# An antibody Fv against ribosome-binding factor A

The starting design was an antibody Fv modelled against ribosome-binding factor A from a Planctomycetota bacterium, with its loops spread over a mostly helical surface. Every structure here was computed, and each effect on binding reflects a calculated assessment of the interface rather than a measurement.

Target sequence: MGERNNRRPDRKTLQLCKQVQHALTFALPETGSDSLLDAYIDEVQPAPDASRLLVSVRTQGDPLEVMQALHANTSRLRSAVAEAITRRKAPELAFQVL

Starting design: VH: QVQLQESGPGLVKPSETLSLTCTVSGFSVKSYRLHWVRQAPGKGLEWLGVIPPPGYTSYNTPFTSRLTISVDTSKNQFSLKLSSVTAADTAVYYCARVKKQYADHWGQGTLVTVSS VL: EIVLTQSPDFQSVTPKEKVTITCRASQSVKNRLHWYQQKPDQSPKLLIKHAKYLESGIPSRFSGSGSGTDFTLTINSLEAEDAATYYCQQMKGYRSTFGQGTKLEIK

Modelled complex:
């Protein structure tokens, strides 16, 4: 893995991050997980590029329970992203709870 | 002390835009999903739309072309604009906070009459 | 769109009786079905959340049951103050719908 010389994501990558934030925002309440009902998607950023995104989640609940629920639902959440974007392959998603 | 309070003109002329503000206290508008609901006189509750925390909106289908819901985090308020109103839009308008997929707090409601 | 149909539309009841109100969803809403009470000239008040959990401050004579498409609100030993209109609401996802309402009157 070489060092990247991309200090600022390009416009298409930023557009993807917004599309992913939109898709995940509306997918969270549909997971069926009670822990995710008060969570929301605060930001989506390249980590490091369009192939893998960092999803920052905020919650009024227990951050550990939210993280566990995100991991348990990663496949469903990634599928929701795939349906919402035009790329052939949905980006990998990494989660953090703020 | 979670509170929501609707405000705006009580009378709006047909074809104009109905504009309402919900002022909240005891929580931040940026941290909760926020709904607008209305009730025509003598009728049932009608869901209008939602604005979840990042600011994306989803509207009940009949309203998608006329309804705008927005948030002002600096004033801790969220708003409803309904364009091209007719008498059918006469109703009591409620704002509500949603927690865990249920509306746990409601404003007191404000009547808006659409009349010449 | 998920349609919620309540039954009955109206019921006149005697105090102390048991009252049952039903709500049927056009497709499964799992447990994301909530019940509200609305008295004349008042805002709706949450009674039951997620089909069966009583909201804090609501009398224990209220209960809810069901999942999927068929839900019931029960009032055991009706009191005069329970005269109101009752609504079910679904929030399976980010969108929501209400039932048409059930009005209860005291004989």
């Amino acid at each position: 893995m070489g060092e990247r010389n991309n200090r600022r994501p390009d416009r298409k990558t930023l557009q993807l991050c917004k599309q992913v934030q939109h898709a995940l925002t509306f997918a969270l309440p549909e997971t069926g997980s009670d822990s995710l009902l008060d969570a929301y998607i605060d930001e989506v950023q390249p980590a490091p590029d369009a192939s893998r995104l960092l999803v920052s989640v905020r919650t009024q609940g227990d951050p550990l329970e939210v993280m566990q629920a995100l991991h348990a639902n990663t496949s469903r959440l990634r599928s929701a992203v795939a349906e919402a974007i035009t790329r052939r392959k949905a980006p990998e998603l990494a989660f953090q709870v703020l | 002390q979670v509170q929501l309070q609707e405000s705006g003109p009580g009378l709006v002329k047909p074809s104009e835009t109905l504009s309402l503000t919900c002022t909240v206290s005891g929580f931040s508008v940026k941290s909760y999903r926020l709904h607008w609901v209305r009730q025509a006189p003598g009728k049932g509750l009608e869901w209008l739309g939602v604005i979840p925390p990042p600011g994306y909106t989803s509207y009940n289908t009949p309203f998608t072309s006329r309804l705008t819901i927005s948030v002002d985090t600096s004033k801790n308020q969220f708003s409803l604009k309904l364009s091209s109103v007719t008498a059918a839009d006469t109703a009591v308008y409620y704002c509500a906070r949603v927690k865990k997929q249920y509306a746990d707090h409601w404003g007191q409601g404000t009547l808006v009459t659409v009349s010449s | 769109e998920i349609v919620l149909t309540q039954s009955p539309d109206f019921q006149s009841v005697t105090p102390k009786e048991k009252v049952t109100i039903t709500c049927r969803a056009s497709q499964s809403v799992k447990n994301r079905l909530h019940w509200y009470q609305q008295k004349p000239d008042q805002s709706p008040k949450l009674l039951i959340k997620h089909a069966k959990y009583l909201e804090s401050g609501i009398p224990s004579r209220f209960s809810g049951s069901g999942s999927g498409t068929d839900f019931t609100l029960t009032i055991n030993s009706l009191e005069a103050e329970d005269a109101a209109t009752y609504y079910c609401q679904q929030m399976k996802g980010y969108r929501s719908t209400f039932g048409q309402g059930t009005k209860l009157e005291i004989k």

Residues are numbered sequentially along each chain, not by an antibody scheme. Heavy Pro52, Pro54, Tyr56 and Ser58 of CDR-H2, along with light Tyr94, gathered around target Thr25 and Phe26, and heavy Tyr56 also hydrogen-bonded to target Gln21 and the backbone of Lys18. CDR-H3 lay against target Leu37 and Asp38, while light Arg32 paired with target Asp34. Heavy Pro53 rested on target Tyr40, and heavy Tyr32 on target Gln60.

## The light-chain loops and the target surface from Thr25 to Leu37

The first candidate, light Lys92→Ile, scored below the starting design. This CDR-L3 lysine had only grazed target Pro29 and Glu30, and isoleucine made no lasting contact. Heavy Pro54 also came away from target Thr25. A flexible positive side chain may have suited the neighbourhood of the glutamate better than a branched hydrocarbon.

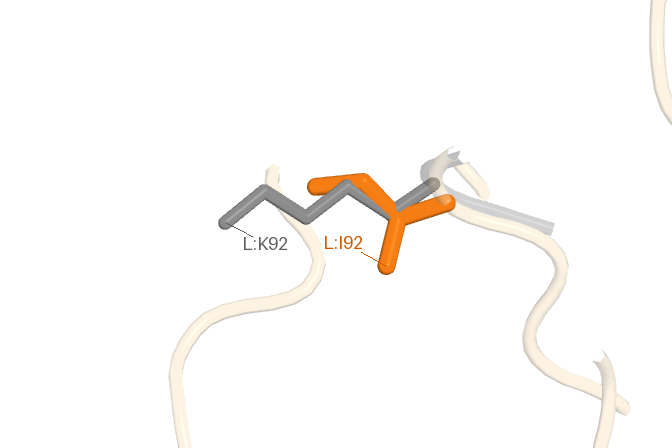
Light Lys92→Ile is shown with the old side chain gray and the new one orange; target residues, blue in close-ups, are too distant to appear here. Throughout, dashed lines are the polar contacts of just the one model drawn; the text goes by what most predictions agree on, which may be fewer bonds.

Light Arg32→Ile, in CDR-L1, was predicted to diminish binding sharply. Arginine had formed a salt bridge with target Asp34, hydrogen-bonded to the backbone of Gly32 and leaned on Leu37. Isoleucine did none of this. Heavy Tyr32 also left target Gln60, and heavy Tyr56 lost its bond to target Lys18. At this stage, apparently, nothing made up for the arginine.

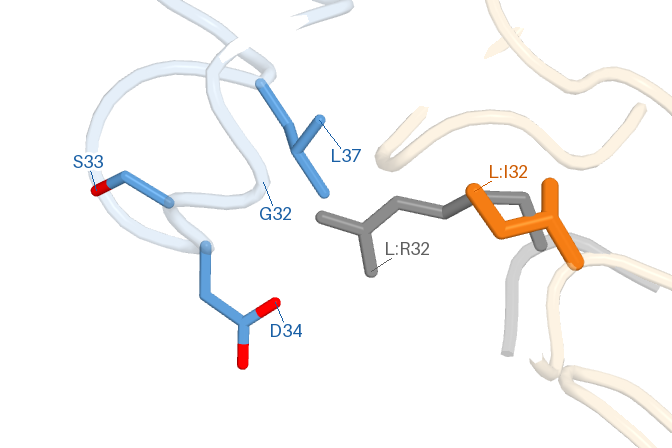
Light Arg32→Ile is shown with target Gly32, Ser33, Asp34 and Leu37.

Heavy Thr57→Asn + light Tyr94→Trp came out far behind in the prediction. Heavy position 57 only skimmed target Phe26 with either residue. Light Tyr94 had rested on that phenylalanine, and tryptophan extended the contact to target Thr25 and Pro29, with a hydrogen bond to the Thr25 backbone. However, heavy Tyr56 lost its bonds to target Lys18 and Gln21, and heavy Pro54 left Thr25. The larger ring may have displaced CDR-H2, although the effects of the two mutations could not be separated.

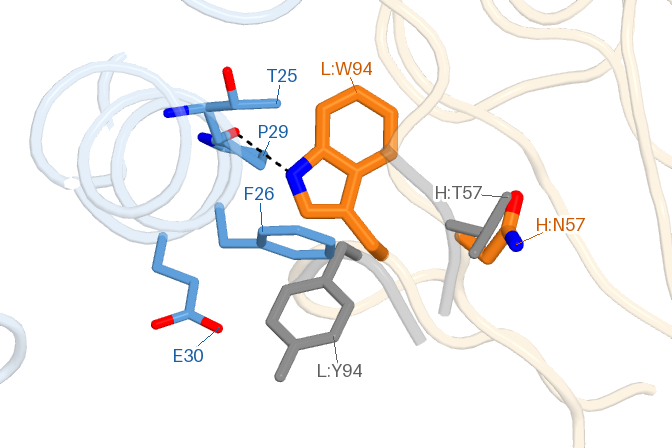
Heavy Thr57→Asn + light Tyr94→Trp appear beside target Thr25, Phe26, Pro29 and Glu30.

## CDR-H1 and CDR-H3 around target Leu37, Asp38 and Tyr40

With heavy Lys30→Val, predicted affinity fell. Both residues merely brushed target Tyr40. Elsewhere, light Lys30 moved away from the like charge of target Arg76, but heavy Pro54 lost its packing against target Thr25. These contacts did not clearly explain the decline.

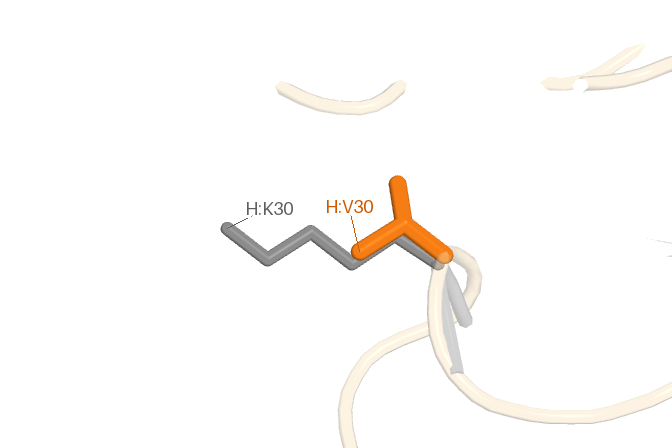
Heavy Lys30→Val is shown with no target residue near enough to draw.

Heavy Arg33→Lys + heavy Gln101→Ser was predicted to boost binding. The CDR-H1 arginine had found no stable partner, whereas lysine formed a salt bridge with target Asp38 and a hydrogen bond to the backbone of Leu37. In CDR-H3, serine only just reached Leu37, where glutamine had packed. Heavy Ser31 engaged target Gln60 and light Arg32 bonded to the backbone of target Pro29, while heavy Pro52 and Pro54 lost their packing on the helix. The compact charged tip of lysine plausibly fitted better than the broad one of arginine, but neither mutation was made alone. The candidate became the working design.

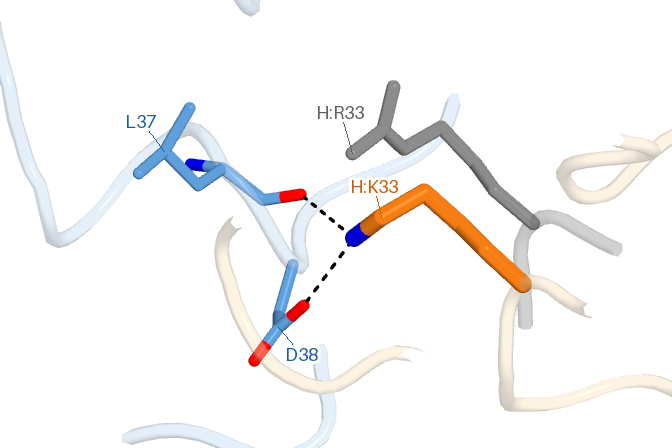
Heavy Arg33→Lys is shown with target Leu37 and Asp38.

Heavy Lys33→Met + heavy Lys100→Ile scored far below the new working design. The mutations removed the amine that had held target Leu37 and Asp38, and replaced heavy Lys100, which had lain against Leu37 and bonded to Asp38 through its own backbone. The candidate could not be placed reliably, so its contacts were unknown. Losing two positive charges beside an acidic patch was a likely cause.

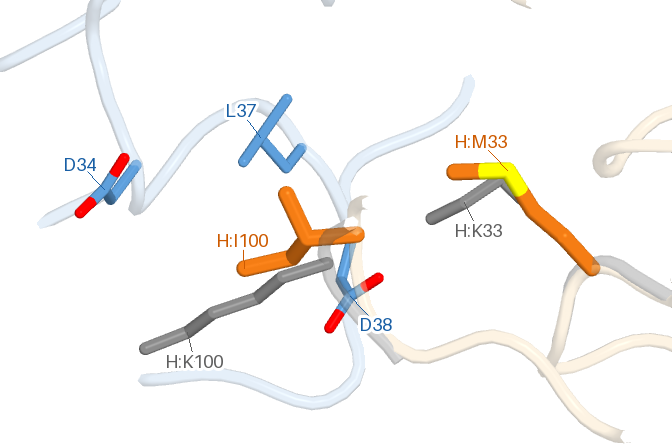
Heavy Lys33→Met + heavy Lys100→Ile are laid onto the earlier design's pose, with target Asp34, Leu37 and Asp38.

Heavy Ser101→Gly was inferior by the score. The serine's faint contact with target Leu37 vanished. Although CDR-H2 regained contacts on the helix, heavy Lys33 lost its salt bridge to target Asp38, heavy Ser31 its packing on Gln60, and light Tyr94 its packing on Thr25. Glycine may have loosened CDR-H3 enough to shift its neighbours.

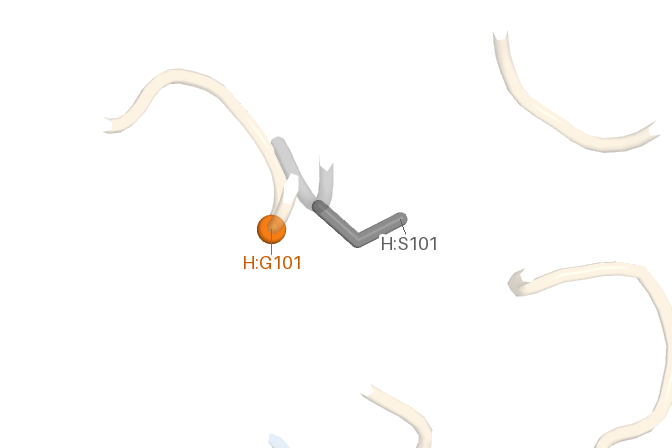
Heavy Ser101→Gly appears without target residues, as none lies close enough.

## The CDR-L1, CDR-H1 and CDR-H2 surfaces

Light Lys30→Glu left predicted affinity about where it was, and was not kept. Either side chain made only glancing contact with target Gly32. Light Arg32 lost its salt bridge to target Asp34, which suggested that the working design did not depend heavily on that pairing.

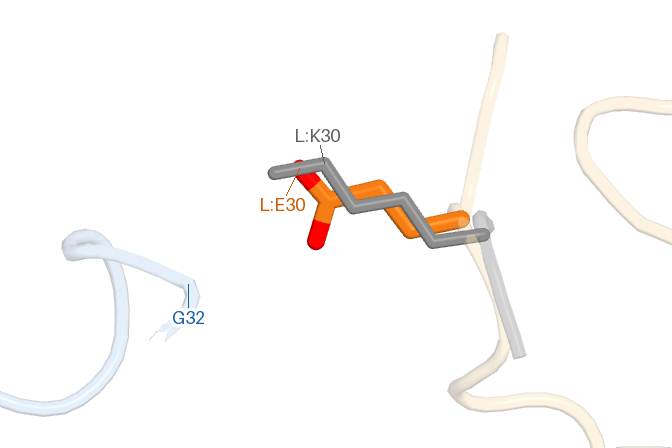
Light Lys30→Glu is shown next to target Gly32.

Heavy Ser31→Asn scored level with the working design. Serine had both packed against and hydrogen-bonded to target Gln60, and asparagine retained only the packing. That bond seemed to matter little, and serine stayed.

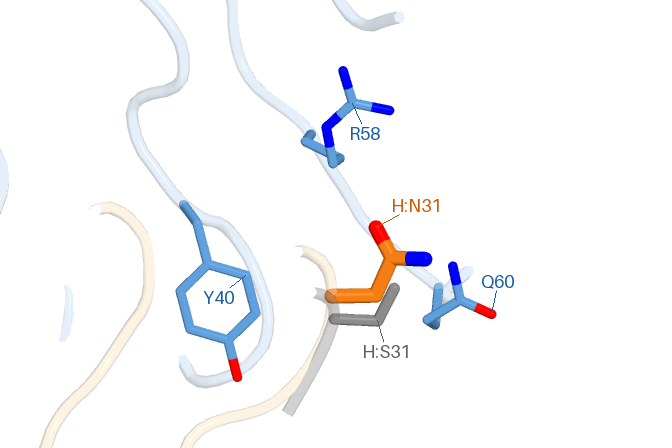
Heavy Ser31→Asn is shown with target Tyr40, Arg58 and Gln60.

With heavy Lys30→Ile + heavy Pro54→Trp, predicted affinity fell steeply. Heavy position 30 had no persistent contact before or after. The proline had sat at the fringe of target Gln21, Thr25 and Ile41, whereas tryptophan lay against Tyr40. CDR-L1 gained hydrogen bonds to the target's Glu30 backbone and Asp34, but light Lys30 again approached the positive target Arg76. Exchanging a rigid proline for a bulky ring may have disturbed the fit. Losing heavy Lys30 could also have contributed, given the earlier result with valine.

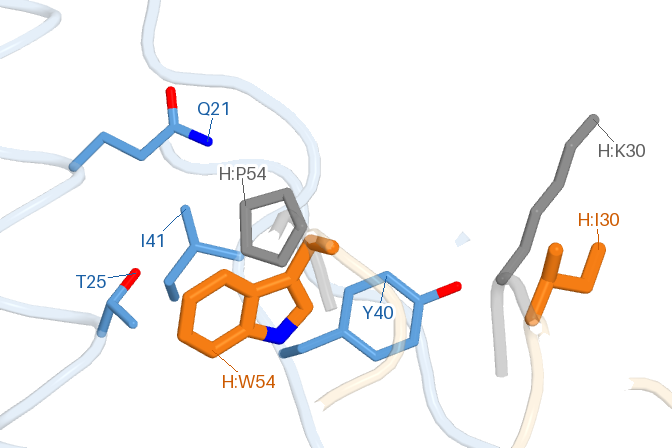
Heavy Lys30→Ile + heavy Pro54→Trp appear with target Gln21, Thr25, Tyr40 and Ile41.

Light Arg32→Ile, repeated on the current working design, made no appreciable difference to the prediction. The arginine's contacts with target Pro29, Asp34 and Leu37 disappeared, and isoleucine again found no partner. This time, however, heavy Lys100 packed against Asp34 and formed a salt bridge with it. That substitute, perhaps helped by heavy Lys33, could explain why a formerly costly mutation was tolerated. Arginine was retained.

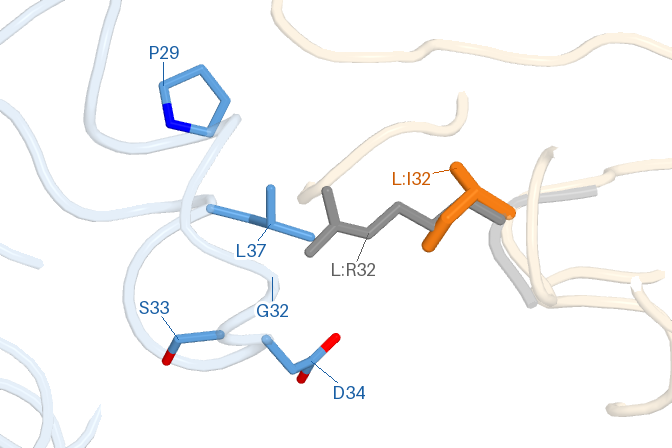
Light Arg32→Ile is shown with target Pro29, Gly32, Ser33, Asp34 and Leu37.

Heavy Pro52→Leu came out ahead in the prediction and was carried forward. By then the proline had no stable contact, and leucine only brushed target Thr25. Heavy Tyr56 gained a hydrogen bond to the backbone of target His22, while heavy Ser31 lost its bond to Gln60 and heavy Lys33 its salt bridge to Asp38. The leucine's own contact hardly accounted for the gain. Removing the proline's backbone constraint may have let CDR-H2 settle better.

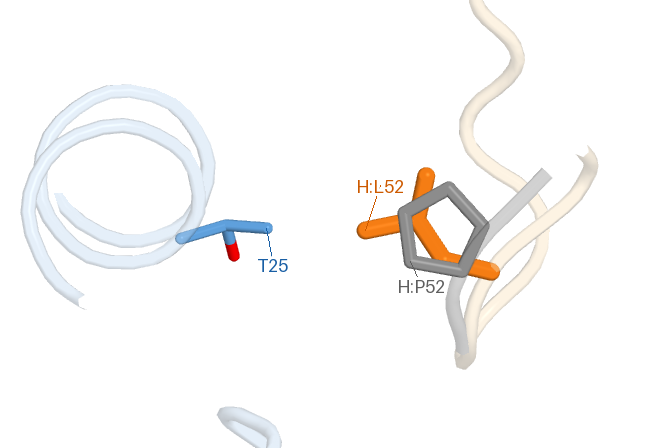
Heavy Pro52→Leu is shown beside target Thr25.

## The light-chain loops and neighbouring CDR-H3

Light Lys52→Ser + light Tyr94→Asn scored about the same as the working design and was set aside. Light position 52, in CDR-L2, stayed out of contact. The tyrosine had covered target Thr25, Phe26 and Pro29 and bonded to the Thr25 backbone, but asparagine scarcely reached them. Heavy Lys33 also lost its bond to target Leu37. Heavy Leu52 now packed against Phe26, possibly making up for the missing ring.

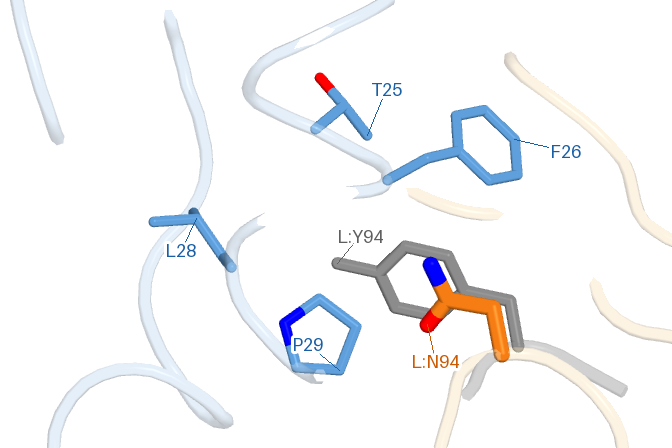
Light Tyr94→Asn is shown with target Thr25, Phe26, Leu28 and Pro29.

Heavy Lys99→Arg was superior by the score and joined the working design. The CDR-H3 lysine had only grazed target Asp38, whereas arginine formed a salt bridge with it and lay against Gln60. Heavy Ser31 gained packing on target Tyr40, and light Arg32 lost its salt bridge to Asp34. Since the charge was unchanged, the benefit probably came from arginine's longer reach and flat guanidinium group.

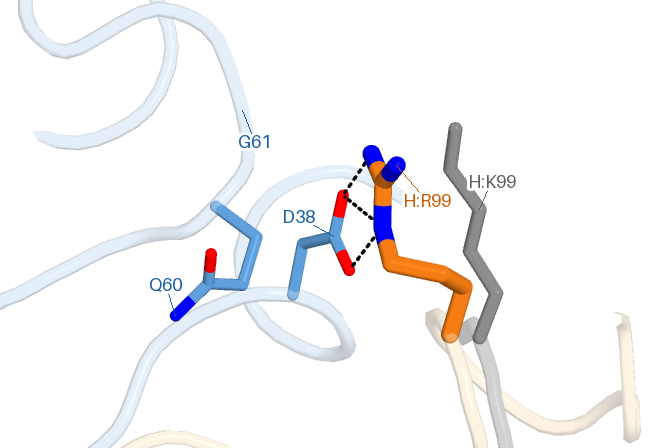
Heavy Lys99→Arg appears with target Asp38, Gln60 and Gly61.

After light Arg32→Pro, predicted affinity was essentially unchanged. Proline gave up the arginine's bond to the backbone of target Pro29 and its packing on Leu37, and light Asn31 lost a hydrogen bond to target Asp34. Heavy Lys100 once more formed a salt bridge with Asp34, which may have compensated. The mutation was not adopted.

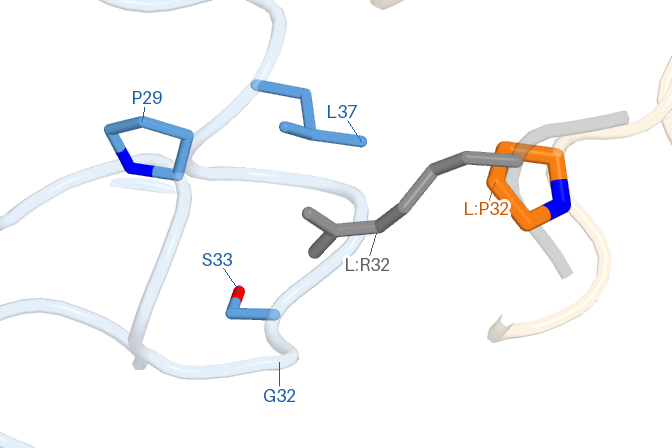
Light Arg32→Pro is shown with target Pro29, Gly32, Ser33 and Leu37.

## The whole interface

The best design carried heavy Arg33→Lys + Pro52→Leu + Lys99→Arg + Gln101→Ser, with the light chain unchanged. It scored far above the starting design, and its interface was predicted with confidence.

Final design: VH: QVQLQESGPGLVKPSETLSLTCTVSGFSVKSYKLHWVRQAPGKGLEWLGVILPPGYTSYNTPFTSRLTISVDTSKNQFSLKLSSVTAADTAVYYCARVRKSYADHWGQGTLVTVSS VL: EIVLTQSPDFQSVTPKEKVTITCRASQSVKNRLHWYQQKPDQSPKLLIKHAKYLESGIPSRFSGSGSGTDFTLTINSLEAEDAATYYCQQMKGYRSTFGQGTKLEIK

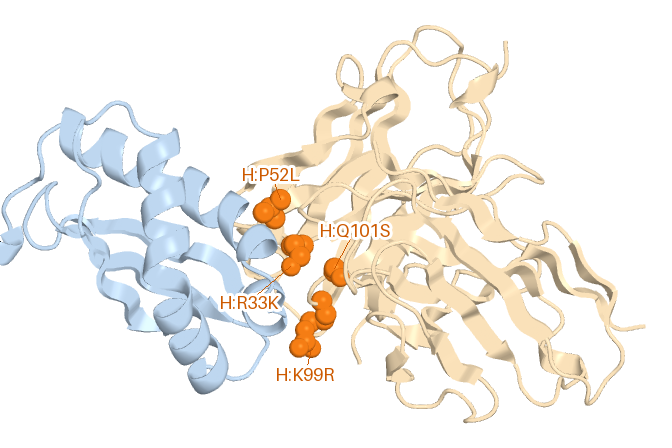
The whole final complex is shown with the target pale blue, the binder pale orange and the side chains that differ from the start as orange spheres.

The predictions favored well-placed positive side chains around target Leu37 and Asp38. These were lysine at heavy 33 (introduced with serine at heavy 101), arginine at heavy 99, and lysine at heavy 100, which could also reach target Asp34. On the helix bearing target His22, Thr25 and Phe26, they favored aromatic and aliphatic cover from heavy Tyr56 and light Tyr94, with leucine at heavy 52 nearby. Heavy Ser31, Tyr32 and Pro53 completed the interface at target Tyr40 and Gln60.

Light Arg32 and Tyr94 were replaceable at no predicted cost in candidates where a heavy-chain residue took up a lost partner. The predictions argued against hydrophobic replacements for lysine at light 92, at heavy 30, or at heavy 33 and 100 together, and against glycine at heavy 101. They also disfavored tryptophan at heavy 54 or light 94, though each was tested only alongside another mutation.